Shaping a minibinder for a Bursaphelenchus lipid-recognition protein

The target is an MD-2-related lipid-recognition domain-containing protein from Bursaphelenchus: MKLFLLCFLATVSAFPQNVIDDVHVLEDCAFPNNTDTKFHTYNCDDNVQIQVIDAVVLNRDTQQEIYPVDVKVPLLIKLRSKNNGDPITSNKVDVELAEFSKSWVTRKCQWNSVPTFGLLKNIDGCEFAKNCPLQSGDLDLLLPLDLSKYSKILKFLTGNKAYQLKIVMKDDKNENRPISCVMAQLKFSS

The starting design is a 63-residue minibinder: MSEDEKKAMLAILIIALIAAALLAGGGKSDKDDDNGNDNVVVVDINDEYVEEILDEYLEKLDS

Here is the predicted structure of the unmutated complex.
Amino acid sequence: MKLFLLCFLATVSAFPQNVIDDVHVLEDCAFPNNTDTKFHTYNCDDNVQIQVIDAVVLNRDTQQEIYPVDVKVPLLIKLRSKNNGDPITSNKVDVELAEFSKSWVTRKCQWNSVPTFGLLKNIDGCEFAKNCPLQSGDLDLLLPLDLSKYSKILKFLTGNKAYQLKIVMKDDKNENRPISCVMAQLKFSS
Amino acid sequence: MSEDEKKAMLAILIIALIAAALLAGGGKSDKDDDNGNDNVVVVDINDEYVEEILDEYLEKLDS
Repeated sequence: MKLFLLCFLATVSAFPQNVIDDVHVLEDCAFPNNTDTKFHTYNCDDNVQIQVIDAVVLNRDTQQEIYPVDVKVPLLIKLRSKNNGDPITSNKVDVELAEFSKSWVTRKCQWNSVPTFGLLKNIDGCEFAKNCPLQSGDLDLLLPLDLSKYSKILKFLTGNKAYQLKIVMKDDKNENRPISCVMAQLKFSS
Repeated sequence: MSEDEKKAMLAILIIALIAAALLAGGGKSDKDDDNGNDNVVVVDINDEYVEEILDEYLEKLDS
């Protein structure tokens, strides 16, 4: 970030503030990568055949971009991507989940893994998302989401933390060769 | 772990499963017509698959 854009301070003189204990009392970390205001996605492997161009979350009824992500309204998620290789006839998906929070070990705000007990490894993509085959060329994907059936559970989702999803797709017909790696970092509406 | 924490973790897991479906992409599309939206694919998530994972996750949280 440019020094001029450091609306933070004219100088960096705030370091001996003894704010560590105060930050712990507040329990909140600053949002990384501007995730307080935008849905942040990027490709985590430049050497795989499927690359994400962009991703946006829309309110399905208004067709307007919505952020932070509000799971209480009907959503439409648009993912623009490209398969630069041959069609993929079968795939497995791994998902890793993290939260941006204060570590009790390091006492720093960092990405900390959320346990998934291995249940998000080797998800059968053809069966899970009925996605096979993944064609060559443009893969422009629309996911209409109505999460109302989970509303009693999703109300526990708070907007005080950024979350990170690392999503890796593998070609299970070719020795689990990685074919996509996407990082998504986001904030939920409370 | 408290009941509220279990529900928050389950909520995050639901979101993670949905995100996996976004990458997987699939479903039926009308790509050969002259309607101008040929390369758009609507993702269709397998609800039974989701529910099975969620049930198993909840069991592991209760252990």

The site is largely hydrophobic. The binder's first helix lies along target residues from Phe156 to Val182, a long loop runs beside the target's Leu142, and a second helix covers the target's Phe117, Phe128 and Tyr150. All structures and outcomes here are computed, and none was measured in an experiment.

Each mutant is compared with the parent sequence, meaning the best design so far. Changed residues always belong to the binder, and the partners they touch belong to the target.

The first mutant has leucine in place of Ile12, which touches Leu97, Leu157, Tyr163 and Phe188, and lysine in place of Tyr49, which lies against Ile123, Asp124, Glu127 and Phe128. The pair is predicted to improve binding, and this becomes the parent sequence. Leu12 keeps Leu157 and Tyr163, while Lys49 stays on Phe128 and forms a salt bridge with Glu127. Pairing those charges may help, though the leucine could matter as much.

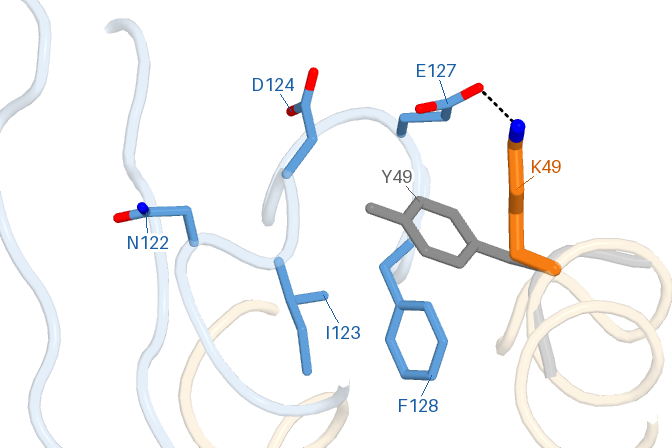
Lysine in place of Tyr49 near Asp124, Glu127 and Phe128, with the old side chain gray, the new one orange and target residues blue. Here and below, any dashes link polar atoms that lie close in one sampled model; only those that persist from model to model count as bonds in the text.

In the loop, isoleucine goes in place of Gly26, which grazes the target around Asn131 and Leu134, and serine in place of Lys28, which has no lasting partner. Predicted binding hardly moves, so the parent sequence stays. Both new residues only brush the target, probably too lightly to matter.

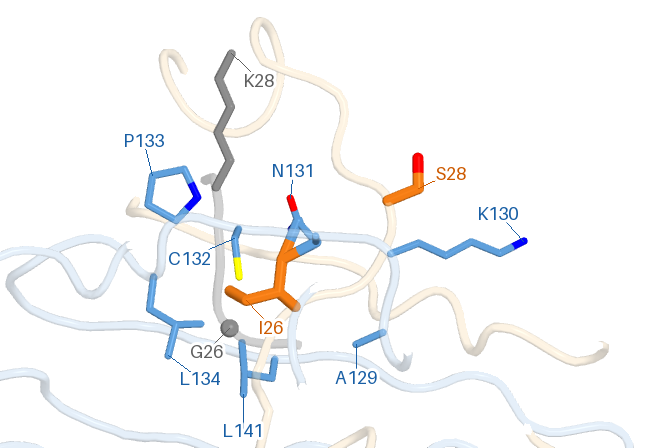
Isoleucine in place of Gly26 and serine in place of Lys28, near Asn131, Pro133 and Leu134.

At the end of the first helix come asparagine in place of Ala24, which rests on Gly125, and alanine in place of Gly25, which skims Ala129, Asn131, Leu134 and Leu141. By the model, this mutant is more likely to bind, and both changes are kept. Asn24 hydrogen-bonds to Asn91 and reaches Ala129, while Ala25 meets Leu143. The new polar link may contribute, as may alanine's greater preference for a helix.

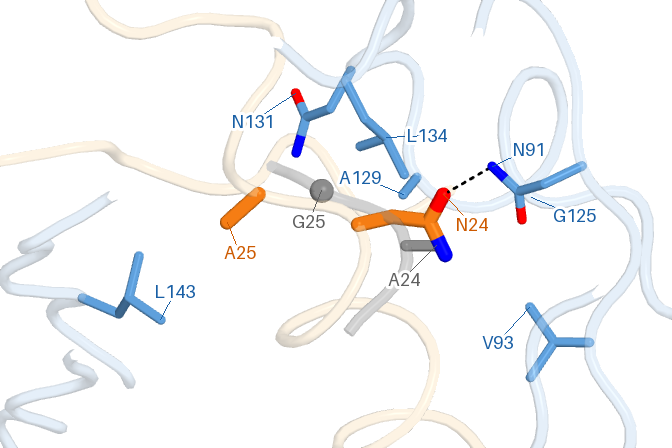
Asparagine in place of Ala24 and alanine in place of Gly25, with Asn91, Gly125, Ala129 and Leu143.

The second helix takes phenylalanine in place of Asp47, which forms a salt bridge with Lys149 and a hydrogen bond with Tyr150, and isoleucine in place of Val50, which touches Phe128 and Tyr150. Together they are predicted to impair binding and are dropped. Phe47 lies on Tyr150 without the polar links, and Ile50 retains only Phe128. This mutant alone cannot show which loss matters.

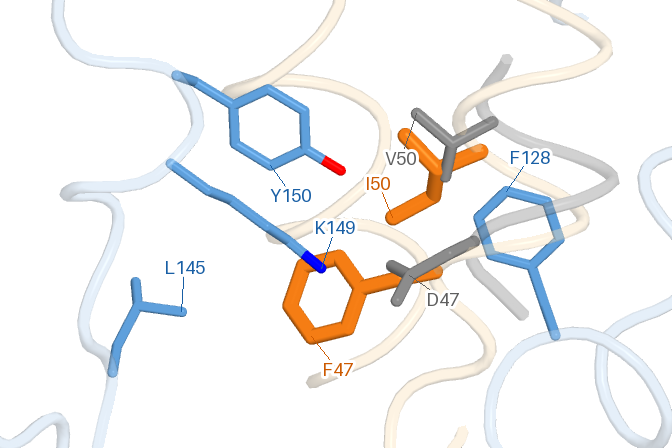
Phenylalanine in place of Asp47 and isoleucine in place of Val50, with Phe128, Lys149 and Tyr150.

Next is arginine in place of Ile18, which sits against Leu145 and Leu147, with leucine in place of Val43, a loop residue lightly touching Ala129, Asn131 and Leu143. The model finds this mutant far less likely to bind. Arg18 hydrogen-bonds to Tyr150 but loses Leu147, and Leu43 gains contact with Leu142 and Leu143. The cost of putting a charge among leucines plausibly outweighs those gains.

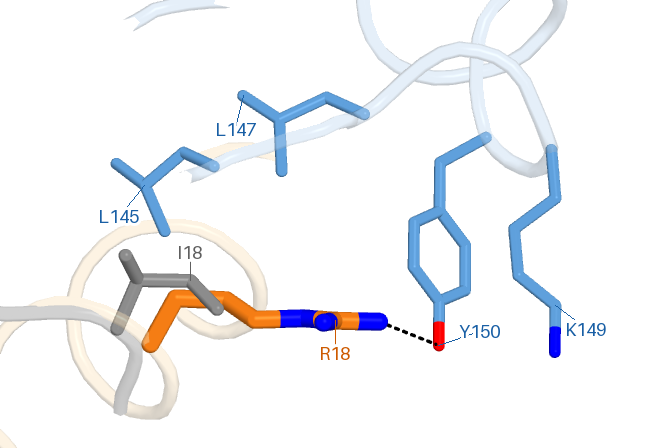
Arginine in place of Ile18, with Leu145, Leu147 and Tyr150.

Another mutant carries tyrosine in place of Ala21, which faces Phe128, and alanine in place of Leu61, which leans on Phe117. A large drop in binding is predicted. Tyr21 touches Phe128 and Ala129, while Ala61 scarcely reaches Phe117. The ring may be too bulky for its space, and the shorter side chain at 61 gives up hydrophobic cover.

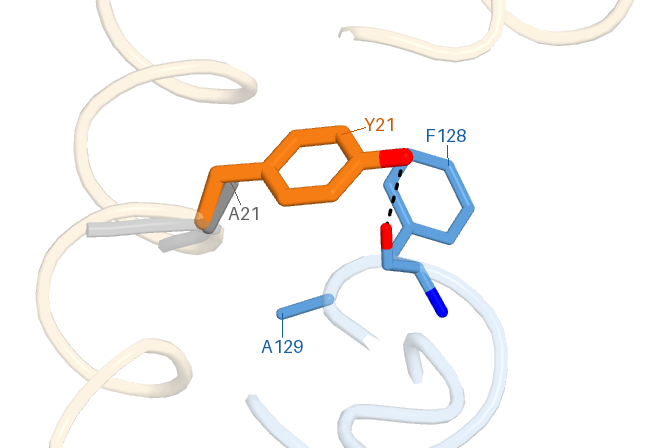
Tyrosine in place of Ala21, beside Phe128 and Ala129.

Two changes near the target's Tyr150 follow: leucine in place of Ile14, which also touches Ile153 and Leu154, and phenylalanine in place of Val50, which also touches Phe128. They are predicted to impair binding severely. Leu14 shifts toward Leu147 and loses Ile153 and Leu154, while Phe50 finds no partner that valine lacked. Side-chain shape seems to count here, since both positions remain hydrophobic.

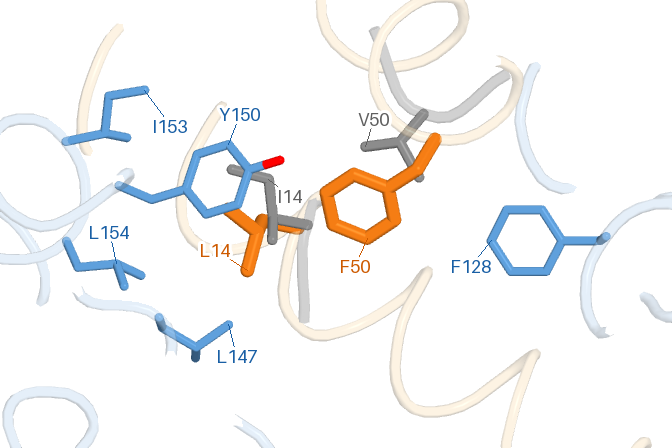
Leucine in place of Ile14 and phenylalanine in place of Val50, with Phe128, Leu147, Tyr150 and Ile153.

The first helix then takes phenylalanine in place of Ala19, which just reaches Leu165 and Ile167, and alanine in place of Asn24, the partner of Asn91, Gly125 and Ala129. The result is less likely to bind, by the model. Phe19 extends to Phe39, Ile77 and Leu165, but Ala24 keeps only Gly125. Losing the hydrogen bond to Asn91 is a plausible cause, although the new ring could also crowd its surroundings.

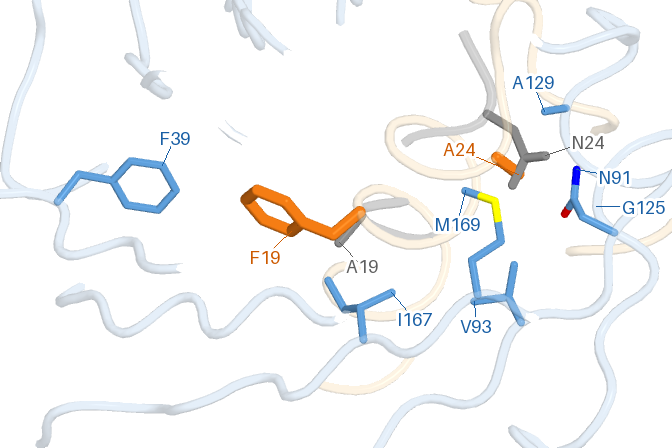
Alanine in place of Asn24 and phenylalanine in place of Ala19, with Phe39, Asn91, Gly125 and Ile167.

Valine in place of Ala20, which touches Val93, comes with phenylalanine in place of Asp47, the polar partner of Lys149 and Tyr150. This combination is predicted to improve binding and becomes the parent sequence. Val20 spans Val93, Ile123 and Phe128, apparently filling a hydrophobic gap, and Phe47 lies on Leu147 and Tyr150. The same phenylalanine fared worse alongside Ile50, so the accompanying change matters, but whether Phe47 itself helps remains open.

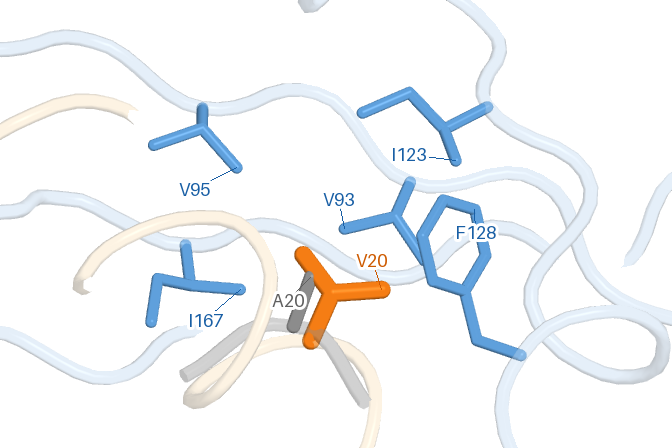
Valine in place of Ala20, with Val93, Ile123 and Phe128.

The next mutant has glutamate in place of Ala25, which touches Leu141 and hydrogen-bonds through its backbone to Asn131, and proline in place of Ile53, which grazes Leu119 and Phe128. By the model, it is much less likely to bind. Glu25 makes only faint contact, and Pro53 has no stable partner. A charge beside Leu141 may be costly, and proline probably disrupts the second helix.

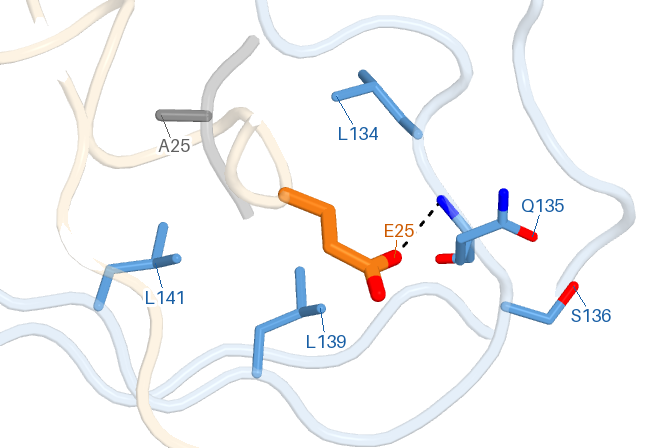
Glutamate in place of Ala25 near Leu134, Leu139 and Leu141, with the old binder laid onto the new pose.

Proline in place of Asp38, a loop residue with no regular partner, is paired with aspartate in place of Glu51, which interacts with Lys149 and Tyr150. The prediction is essentially unchanged, and neither is adopted. Pro38 stays clear of the target, while Asp51 preserves the salt bridge to Lys149 and the hydrogen bond to Tyr150. Either acid seems able to serve here.

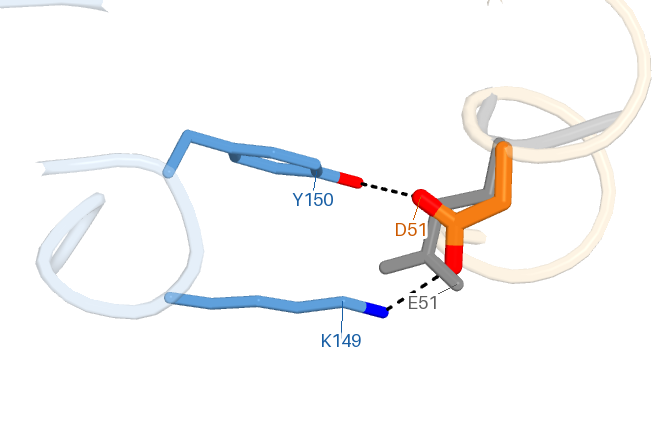
Aspartate in place of Glu51, with Lys149 and Tyr150.

Now glycine goes in place of Leu17, which lies on Leu120 and Phe128, and isoleucine in place of Asn24, which hydrogen-bonds to Asn91 and Asn131. Predicted binding falls sharply. Gly17 barely reaches Phe128, and Ile24 touches Gly125, Ala129 and Asn131 without either hydrogen bond. Glycine likely leaves a cavity and loosens the helix, on top of the lost polar links.

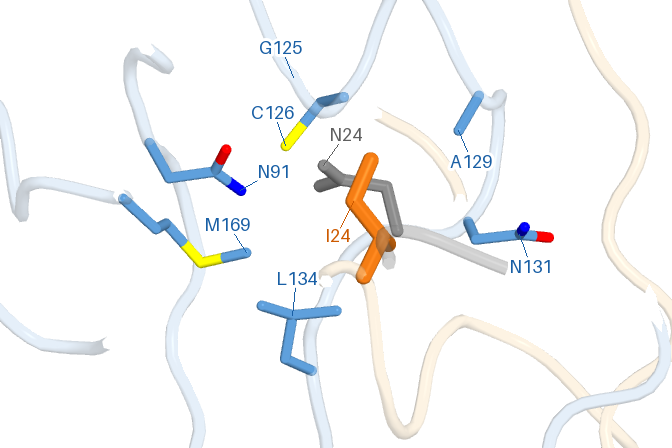
Isoleucine in place of Asn24, with Asn91, Gly125, Ala129 and Asn131.

Two neighbors change together, with phenylalanine in place of Leu22, which touches Ile77 and Leu141, and histidine in place of Leu23, which touches Ile167 and Val182. The model makes this mutant far less likely to bind. Phe22 trades Leu141 for Leu79, and His23 adds Met169 to leucine's partners. Rigid rings, one of them polar, may fit this greasy region less well than leucines.

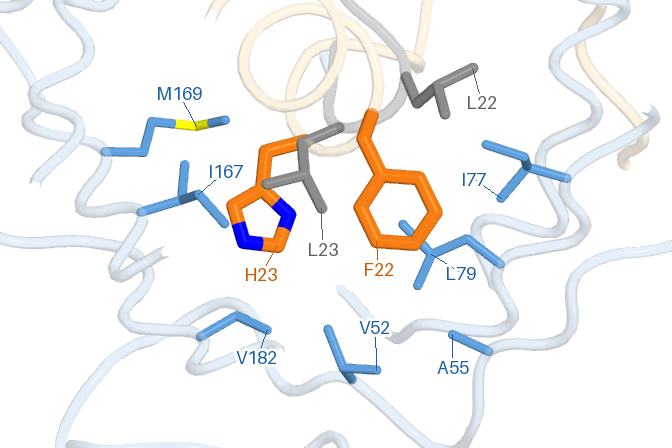
Histidine in place of Leu23 and phenylalanine in place of Leu22, with Ile77, Leu79, Ile167, Met169 and Val182.

Glutamine in place of Ser29, which has no consistent contact, comes with histidine in place of Tyr57, which covers Thr116, Phe117 and Leu119 and hydrogen-bonds to the backbone of Pro115. These changes are predicted to impair binding. Gln29 finds no partner, and His57 retains only Phe117 and Leu119. The smaller, more polar ring may suit that hydrophobic patch poorly.

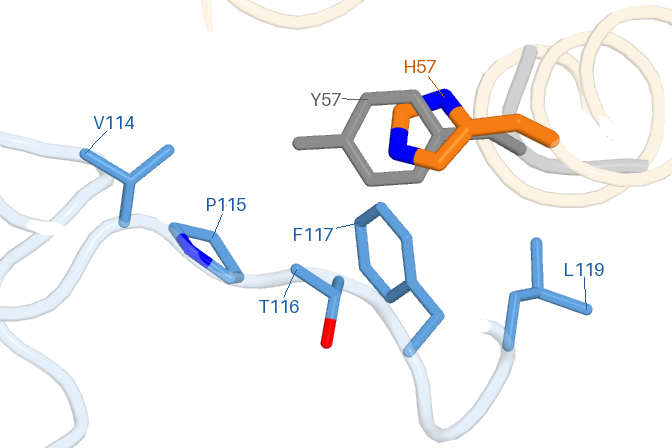
Histidine in place of Tyr57, with Pro115, Thr116, Phe117 and Leu119.

Phenylalanine in place of the same Tyr57 is combined with glutamine in place of Gly26, whose backbone hydrogen-bonds to Asn131. The mutant is about as likely to bind, by the model, so the parent sequence stands. Gln26 adds contacts with Leu79, Leu139 and Asp140 and a hydrogen bond to Ser81. Phe57, like histidine, loses Pro115 and Thr116. A hydrophobic ring may therefore matter more than tyrosine's hydroxyl, unless the glutamine offsets a loss.

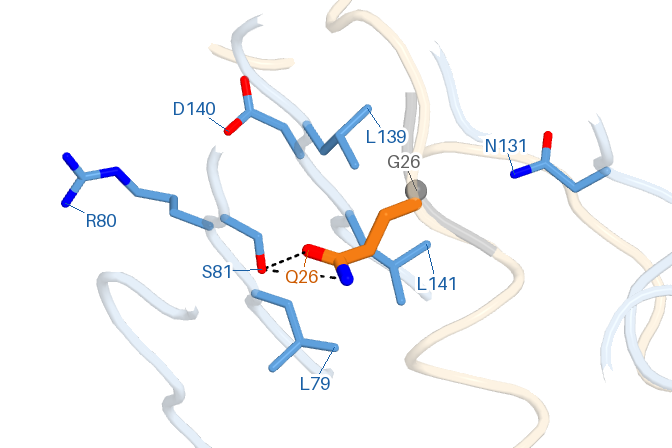
Glutamine in place of Gly26, with Leu79, Ser81, Asn131, Leu139 and Asp140.

Back in the first helix, asparagine goes in place of Asp4, which touches Phe156, and valine in place of Ala21, which touches Phe128. The pair is predicted to impair binding greatly. Asn4 keeps its partner, but Val21 leaves Phe128 for Leu143. Together with the tyrosine mutant, this suggests little spare room at 21, though neither enlargement was tried alone.

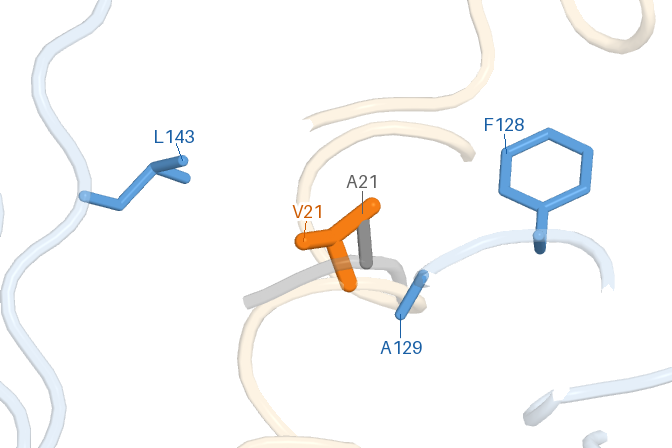
Valine in place of Ala21, with Phe128, Ala129 and Leu143.

The best design carries Leu12, Val20, Asn24, Ala25, Phe47 and Lys49, and the model finds it far more likely to bind than the start, with a confidently predicted interface: MSEDEKKAMLALLIIALIAVALLNAGGKSDKDDDNGNDNVVVVDINFEKVEEILDEYLEKLDS

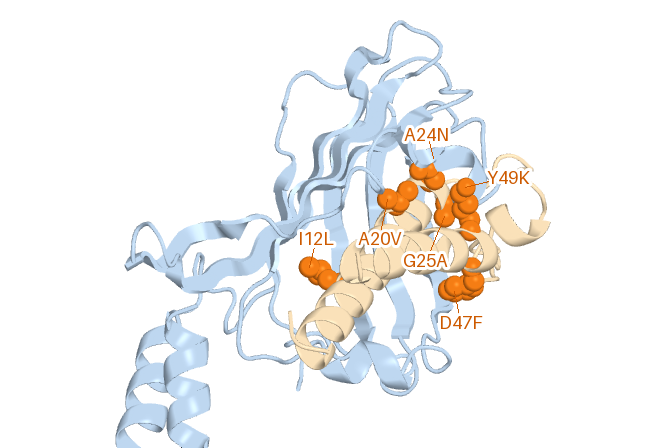
The final complex, with the target pale blue, the binder pale orange and side chains that differ from the start as orange spheres.

For this target, the predictions favor a first helix with closely fitted aliphatic side chains: leucine at binder positions 12, 17, 22 and 23, isoleucine at 14, 15 and 18, valine at 20 and alanine at 21 and 25. They favor asparagine at 24, facing the target's Asn91. On the second helix, the preferred pattern is lysine at 49 for the target's Glu127, valine at 50 for its Phe128, an acid at 51 for its Lys149, and tyrosine or phenylalanine at 57 with leucine at 61 for its Phe117. Phenylalanine can be accommodated at 47, and loop positions 26, 28 and 38 appear tolerant.

The predictions argue against charges at 18 or 25, larger side chains at 21 or 50, rings at 22 and 23, histidine at 57, and helix breakers at 17 or 53. Because every change came with another, these preferences are inferences from pairs.